Q: What is the target?

A: A mobilization protein from Falsigemmobacter, or possibly one domain of it.

Q: Here is the target sequence: MAARSGSTKAKTKEIKFRVELDVLKEIDERQINAGYATRAAYLMASALSGVETDLNTIARHIGGLGHLCNDLLSALGDDRNAAVEEDIRRTVDEISKACLLITSSLQERS

And here is the starting design, a 78-residue minibinder: RRFPDEMRVRKARSEGDGGRRPPTVLIIITRDPRHARNYRRVHELGARLLRANGFPARVRVEVDERRREFRLELWIYQ

Co-folded model of the target and the binder:
């Protein structure tokens, strides 16, 4: 038992706490969306960052904006009909919402 | 039809000067040059917005010759 850490003192400590299953599911979803390989890495980064601008979320909105713009370009290249026009309107509305989310997130501090 | 462009956001390892926080990188990969051109423009718009709000930002565009793909990156620094 002790042989594996003989040359180095214990440099880690374990933190345990209980979470409800609903909360654990949300944590795991946020971990994956934030691009962390493990739950522990996500939790540590979140706790150490404190309240600050969430650049990962802003970057995701910017990427989503690009996707919406490509959807719009595809719709503009098709023959115009009522269904294509409705898709264009919906995509423009979603682009507007994405811009507002990016702007709001950049101006929100903590 | 379900070969959509890929999007990934992650923290990069400390590249640049070793600042306090690793940069955040948005990575988009597409095989469609029309999509790549539009992603580049949106990345540039995003970079301008980020700079206006105090975050240095850079856009990189690379061709992955092994996969014949366009790789579009937005690097966001603190």
């Amino acid at each position: 038992m002790a042989a594996r850490s003989g040359s180095t003192k214990a440099k880690t400590k374990e933190i345990k706490f209980r979470v409800e299953l609903d909360v654990l599911k949300e944590i795991d979803e946020r971990q994956i969306n934030a691009g962390y390989a493990t739950r522990a890495a996500y939790l540590m980064a979140s706790a150490l960052s404190g309240v600050e601008t969430d650049l990962n979320t802003i970057a995701r909105h910017i990427g989503g904006l690009g996707h919406l713009c490509n959807d719009l370009l595809s719709a503009l290249g098709d023959d115009r009909n009522a269904a294509v026009e409705e898709d264009i309107r919906r995509t423009v509305d979603e682009i507007s919402k994405a811009c507002l989310l990016i702007t709001s997130s950049l101006q929100e501090r903590s | 039809r379900r070969f959509p462009d890929e999007m990934r956001v992650r923290k990069a390892r400390s590249e640049g000067d070793g600042g306090r926080r690793p940069p955040t990188v948005l990575i988009i990969i597409t095989r469609d040059p029309r999509h790549a051109r539009n992603y580049r423009r949106v990345h540039e718009l995003g970079a301008r917005l980020l700079r206006a709000n105090g975050f240095p930002a850079r856009v990189r565009v690379e061709v992955d010759e092994r996969r014949r793909e366009f790789r579009l990156e937005l690097w966001i620094y603190q």

Where do they meet?

A: Mainly along the target's helical stretch from E52 to L73, and at L106 on another helix. The binder presents its first helix and several strands to this surface. All structures and outcomes here are computed by a structural model, so they are plausible but have not been measured.

Q: The first round is R21->K. The binder's loop residue R21 forms a salt bridge with target E52. Does the mutation affect binding?

A: It doesn't appear to in the predictions, so the starting sequence remains the working design. K21 only grazes E52, and binder L26 loses contact with target A59. That salt bridge seems dispensable here.

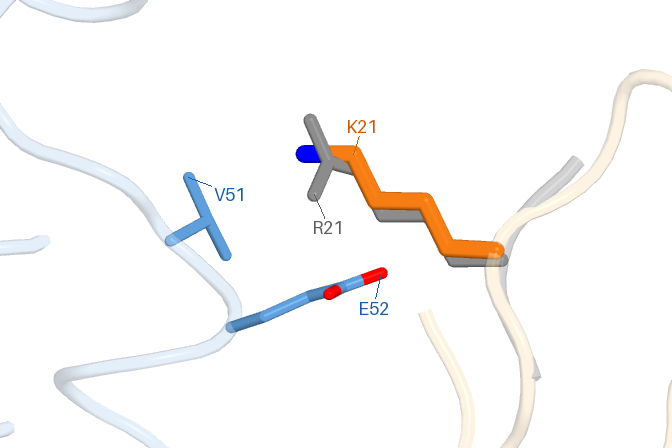
R21->K near target V51 and E52, with the old side chain in gray, the new one in orange and target residues in blue. The close-ups each come from a single predicted structure, whose polar contacts are dashed; the text goes by what most predictions agree on, which may be fewer bonds.

Q: Binder M7, on the first strand, rests against target G63. How does M7->D compare with the working design?

A: It probably matches it, and is not kept. D7 touches and hydrogen-bonds to target H67, and binder R21 gains a hydrogen bond to target S49, but L26 again loses A59. The gains and losses may cancel.

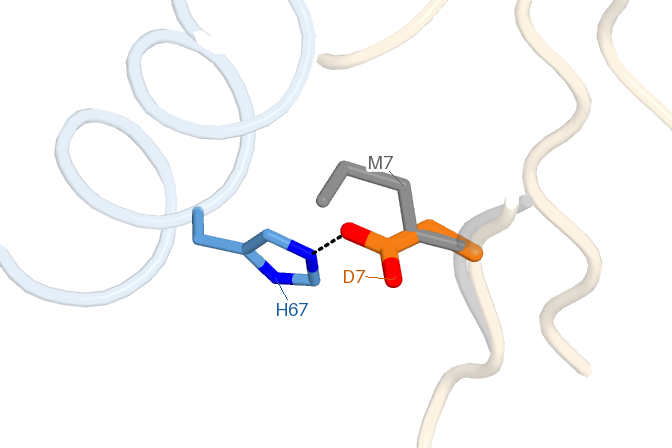
M7->D beside target H67.

Q: Binder V9, on the same strand, contacts target N56, A59 and R60. Is M7->F/V9->A worth synthesizing for tighter binding?

A: No, it is predicted to bind worse, and the model cannot place it reliably. Alanine may leave a gap where valine fitted, or phenylalanine may crowd the helix, but the pair doesn't separate these possibilities.

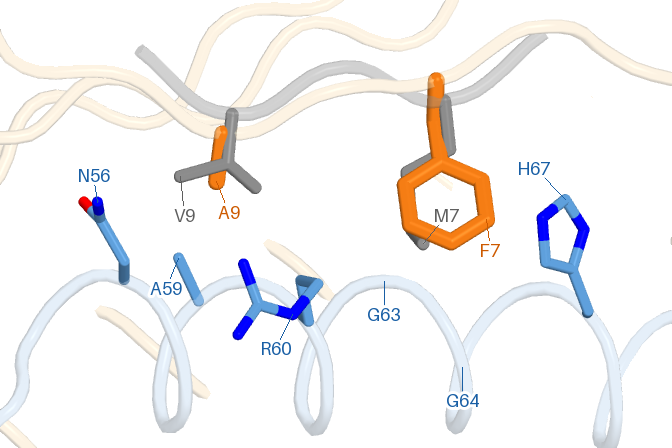
M7->F/V9->A with target N56, A59, R60, G63, G64 and H67.

Q: Would S14->L/N38->T/N53->Y be a gain or a loss? Binder S14 is in a loop with no lasting target contact. On the first helix, N38 touches target L73 and hydrogen-bonds to N70, while N53 touches L106.

A: A predicted gain, and this becomes the working design. L14 still makes no lasting contact. T38 keeps the bond to N70 and meets C69, plausibly through its methyl group. Y53 lies against L106 and Q107, with a backbone hydrogen bond to R109. Both helix positions reach new partners, but no single mutation can take the credit.

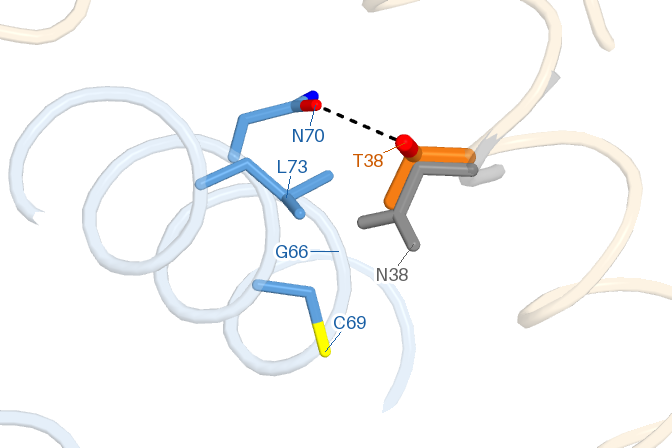
N38->T among target G66, C69, N70 and L73.

Q: Binder F55, in a loop, contacts target T53, L55, L106 and R109, and M7 still sits on G63. With M7->N/F55->Y, would the complex be more or less stable?

A: Much less stable in the model, with no dependable placement. Since position 7 tolerated aspartate, I suspect the tyrosine, whose hydroxyl may be costly to bury near two leucines. That suspicion is untested.

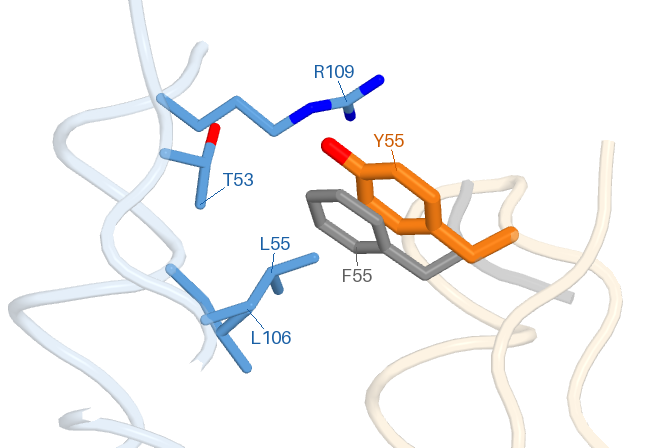
F55->Y, overlaid on the earlier pose, with target T53, L55, L106 and R109.

Q: Binder L49, on the first helix, leans on target L106. What would you expect from L49->Q?

A: Expect weaker binding. Q49 holds no lasting contact, and binder Y53 loses its backbone hydrogen bond to R109. A polar amide is probably a poor substitute for leucine against a hydrophobic partner.

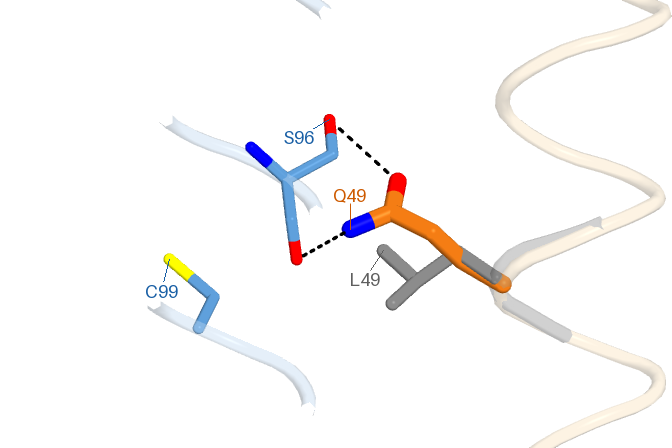
L49->Q with target S96 and C99.

Q: Binder V9 touches target N56, A59 and R60, while loop residue R13 has no regular partner. Tell me whether V9->A/R13->T affects binding.

A: It seems to: predicted binding weakens sharply, and no reliable pose emerges. Both variants containing A9 have lost ground, which suggests that valine's bulk matters, though each carried a second mutation.

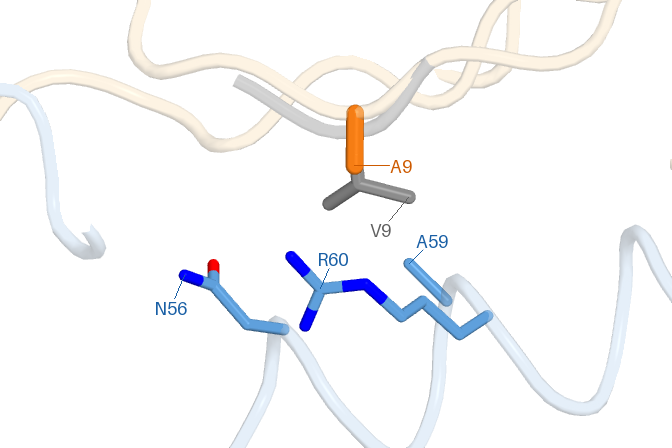
V9->A, overlaid on the earlier pose, facing target N56, A59 and R60.

Q: Binder R1 just brushes target S74, and L45, on the first helix, makes no consistent contact. How does R1->Q/L45->W compare with the working design?

A: It probably outperforms it, and both mutations carry forward. Q1 has no stable contact, while W45 reaches target L65 and I102, and binder L50 now meets L106. The large indole plausibly spans a hydrophobic gap between two target helices that leucine could not fill, although its effect isn't isolated.

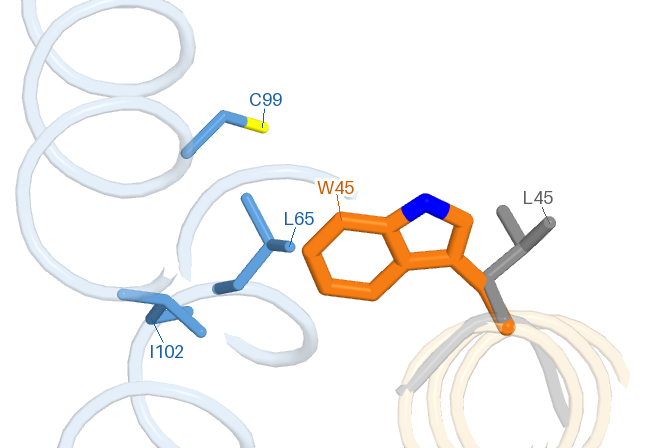
L45->W with target L65, C99 and I102.

Q: Binder R21 now touches target Y36, with a backbone hydrogen bond there and another hydrogen bond to S49. Y53 contacts L106 and hydrogen-bonds to Q107, and the terminal Q78 touches L55. Is R21->P/Y53->E/Q78->I worth making?

A: No, it probably binds far worse, and its position on the target is uncertain. Proline restricts the backbone and cannot donate a hydrogen bond, while glutamate puts a charge beside L106. Either could hurt, and I78 cannot be cleared.

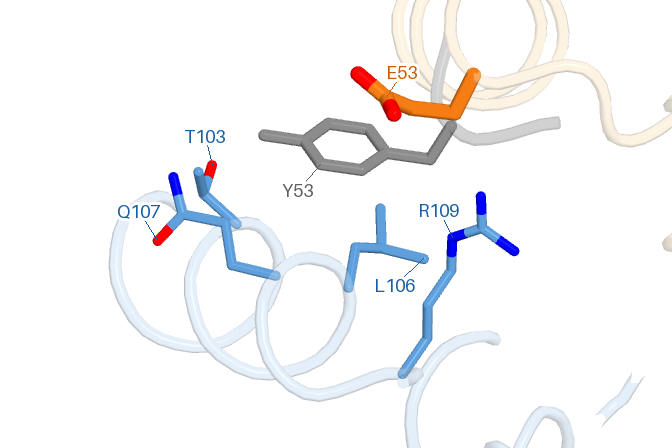
Y53->E, overlaid on the earlier pose, with target T103, L106, Q107 and R109.

Q: Binder L26, on the second strand, lies against target I62 and G63. H35, on the first helix, touches N70. Is L26->W/H35->S a gain or a loss?

A: A large predicted loss, without a trustworthy pose. Glycine lets a partner come very close to the target helix, so tryptophan may be too bulky for a space that fits leucine. Serine could also give up the contact with N70.

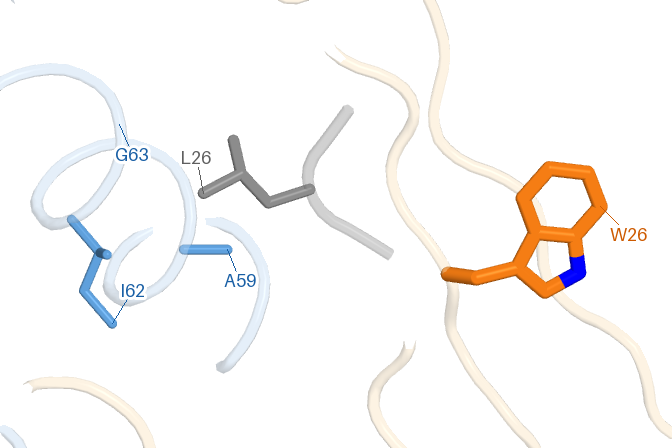
L26->W, overlaid on the earlier pose, against target A59, I62 and G63.

Q: Binder M7 and L26 both touch target G63, and L26 also touches I62. Would M7->D/L26->T make the complex more or less stable?

A: Far less stable, by prediction, with no settled binding position. M7->D alone was neutral in the starting design, so T26 is the likelier cause. Shorter and more polar than leucine, it may cover I62 poorly.

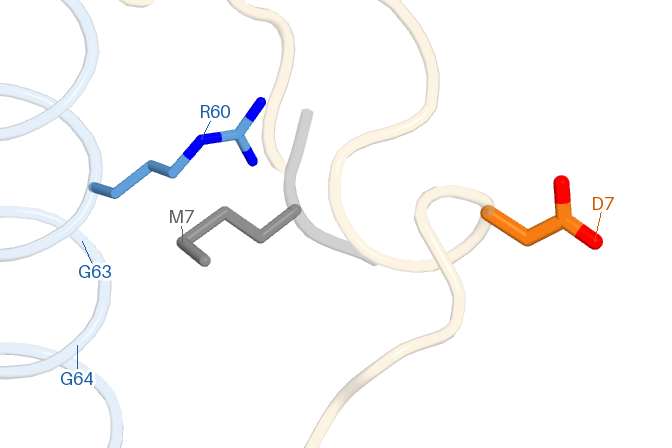
M7->D, overlaid on the earlier pose, near target R60, G63 and G64.

Q: What would you expect from L26->D/Y39->E/W45->Y? Binder L26 covers target I62 and G63, Y39 on the first helix covers G66, and W45 touches L65 and I102.

A: Expect much weaker binding; the model finds no convincing arrangement. Two carboxylates would face an uncharged surface, probably shedding water with little compensation, and the ring at 45 shrinks. Their separate effects are unknown.

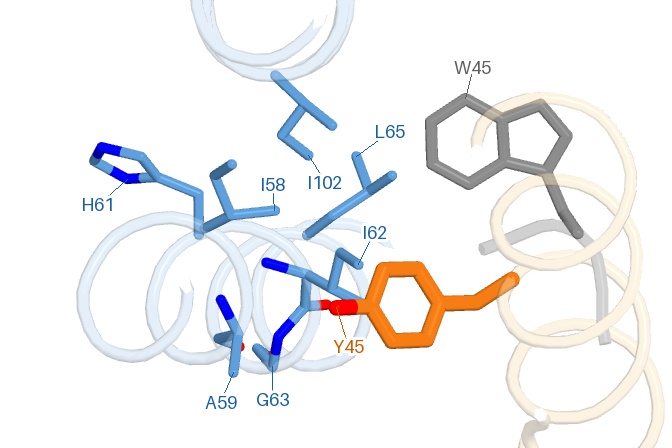
W45->Y, overlaid on the earlier pose, with target residues including I58, I62, L65 and I102.

Q: Binder Y53 touches target L106 and Q107, hydrogen-bonding to the latter. Does Y53->S affect binding?

A: It doesn't appear to in the model, and Y53 stays. S53 retains only the L106 contact, while binder R21 regains its salt bridge with E52. The ring seems optional, which cautions against crediting tyrosine for the earlier triple mutant's gain.

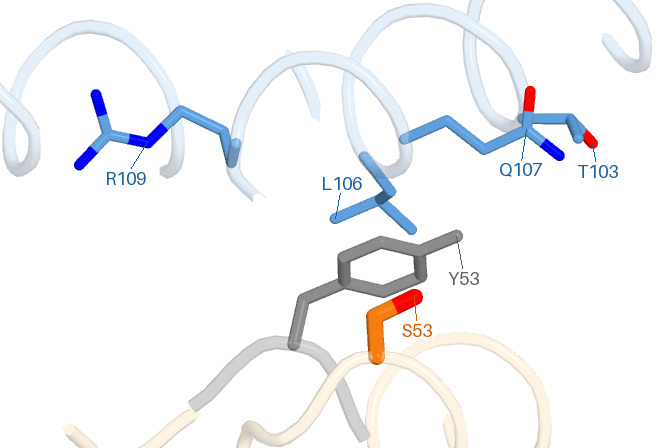
Y53->S beside target T103, L106, Q107 and R109.

Q: Binder R21 hydrogen-bonds to target Y36 and S49, and L50, on the first helix, touches L106. How does R21->H/L50->F compare with the working design?

A: It probably underperforms it by a wide margin, and cannot be placed with confidence. Histidine lacks arginine's reach, and phenylalanine may overfill the space around L106. Either or both could be responsible.

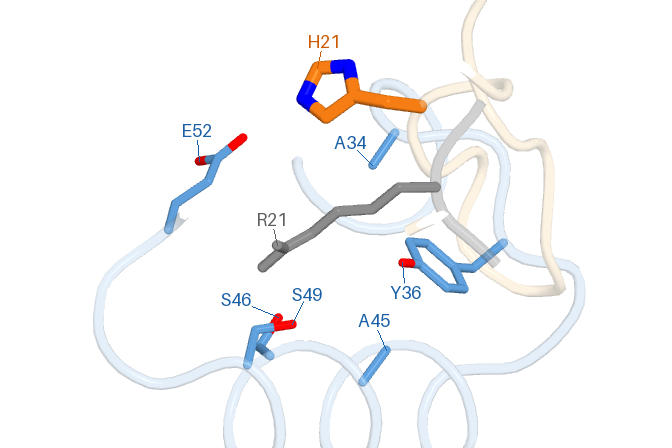
R21->H, overlaid on the earlier pose, with target residues including Y36, S49 and E52.

Q: Binder G19, in a loop, skims target A41 and A45. W45 contacts L65 and I102, and L50 contacts L106. Is G19->V/W45->M/L50->V worth synthesizing?

A: No, predicted binding is far worse, with no clear pose. Two hydrophobic side chains shrink together, possibly leaving cavities, and valine could strain a loop shaped around glycine. The blame can't be divided among them.

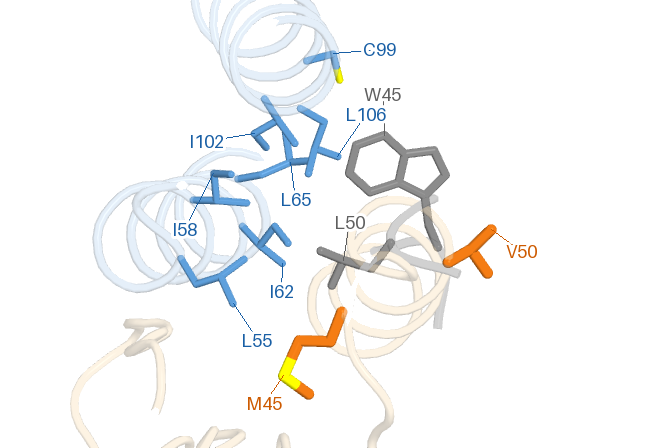
W45->M/L50->V, overlaid on the earlier pose, with target residues including L65, I102 and L106.

Q: Binder H35 rests against target N70. Would H35->R be a gain or a loss?

A: A large predicted gain, making this the working design. R35 keeps the contact and adds a backbone hydrogen bond with N70. Elsewhere, binder D5 gains a backbone hydrogen bond with target H67, M7 touches H67, and K11 forms a salt bridge with E52. These scattered additions suggest the whole binder seats better, though the contacts don't explain how arginine brings that about.

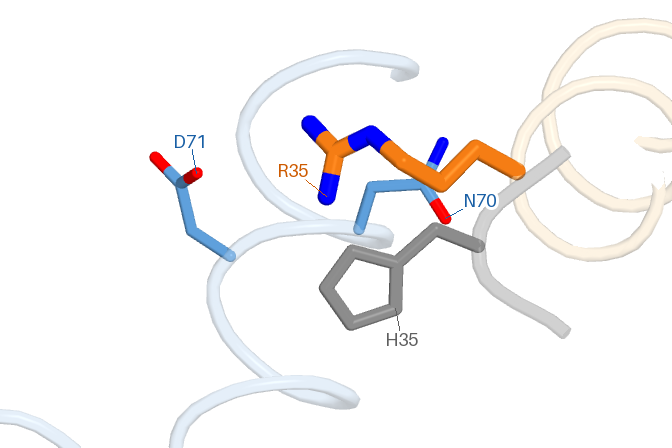
H35->R near target N70 and D71.

Q: Binder Y39 lies over target G66 and H67. With Y39->M, is the complex more or less stable?

A: Less stable, the model says. M39 touches the same two residues, and binder R21 and P22 pick up target Y36 and G35, respectively. However, D5 loses its bond to H67, and binder I28 loses G63. A flat ring may brace this glycine-bearing surface better than a flexible chain does.

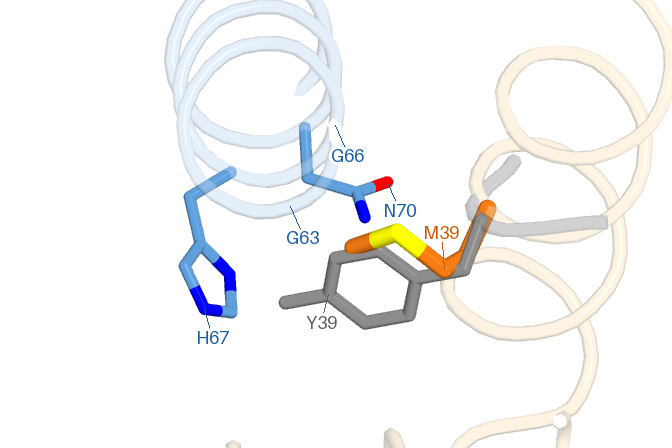
Y39->M with target G63, G66, H67 and N70.

Q: In the working design, binder R21 now lies against target L48. What would you expect from R21->H alone?

A: Expect weaker binding. H21 makes no lasting contact, and binder K11 loses its salt bridge with E52. Since lysine was tolerated in the starting design, this position may prefer a long, positive side chain, even though its partners vary.

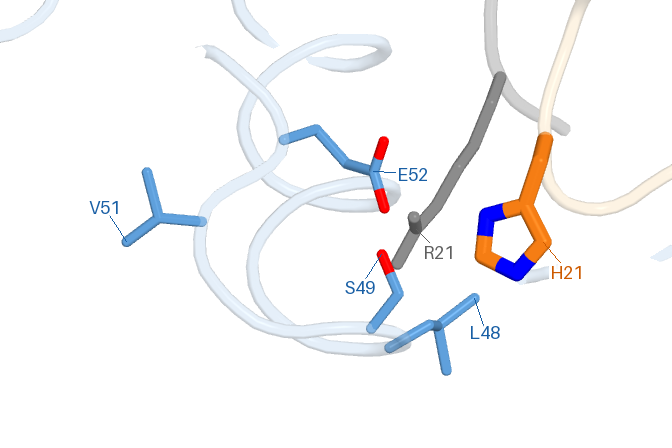
R21->H near target L48, S49, V51 and E52.

Q: Which design is best overall?

A: The one carrying R1->Q/S14->L/H35->R/N38->T/L45->W/N53->Y. It is predicted to bind far better than the start, with a confidently modelled interface. Its sequence is: QRFPDEMRVRKARLEGDGGRRPPTVLIIITRDPRRARTYRRVHEWGARLLRAYGFPARVRVEVDERRREFRLELWIYQ

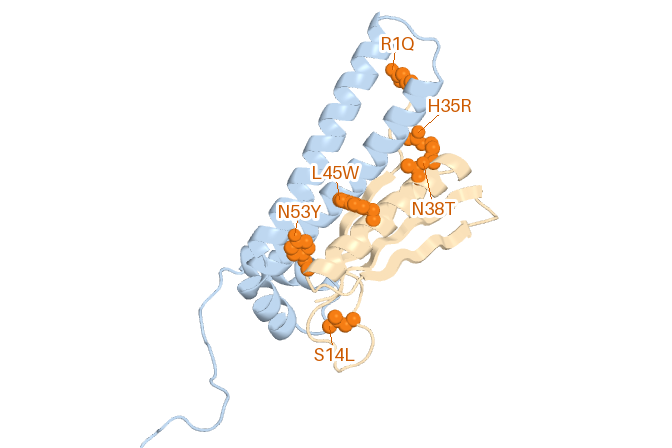
The final complex, with the target in pale blue, the binder in pale orange and the side chains that differ from the start as orange spheres.

Q: What does this target want from a binder?

A: The predictions favor close hydrophobic coverage of its helices. Binder W45 reaches target L65, C99 and I102, while L49, L50 and F55 surround L106. On the strands, V9 fits against A59 and its neighbors, and L26 against I62 and G63. The case for L49 is direct, whereas the others rest on combined mutations. Binder V42, L74 and I76 add hydrophobic contacts but were never varied.

At the other end of the site, the model favors arginine at binder position 35, the clearest single improvement, and tyrosine over methionine at 39. T38 supplies a hydrogen bond to target N70. A long, positive residue suits position 21, while 7 and 53 each tolerate at least one small polar replacement.

The predictions argue against a polar residue at 49 and histidine at 21. More tentatively, they discourage shrinking V9 or W45, resizing L50, adding a hydroxyl to F55, or making position 26 bulky, polar or charged.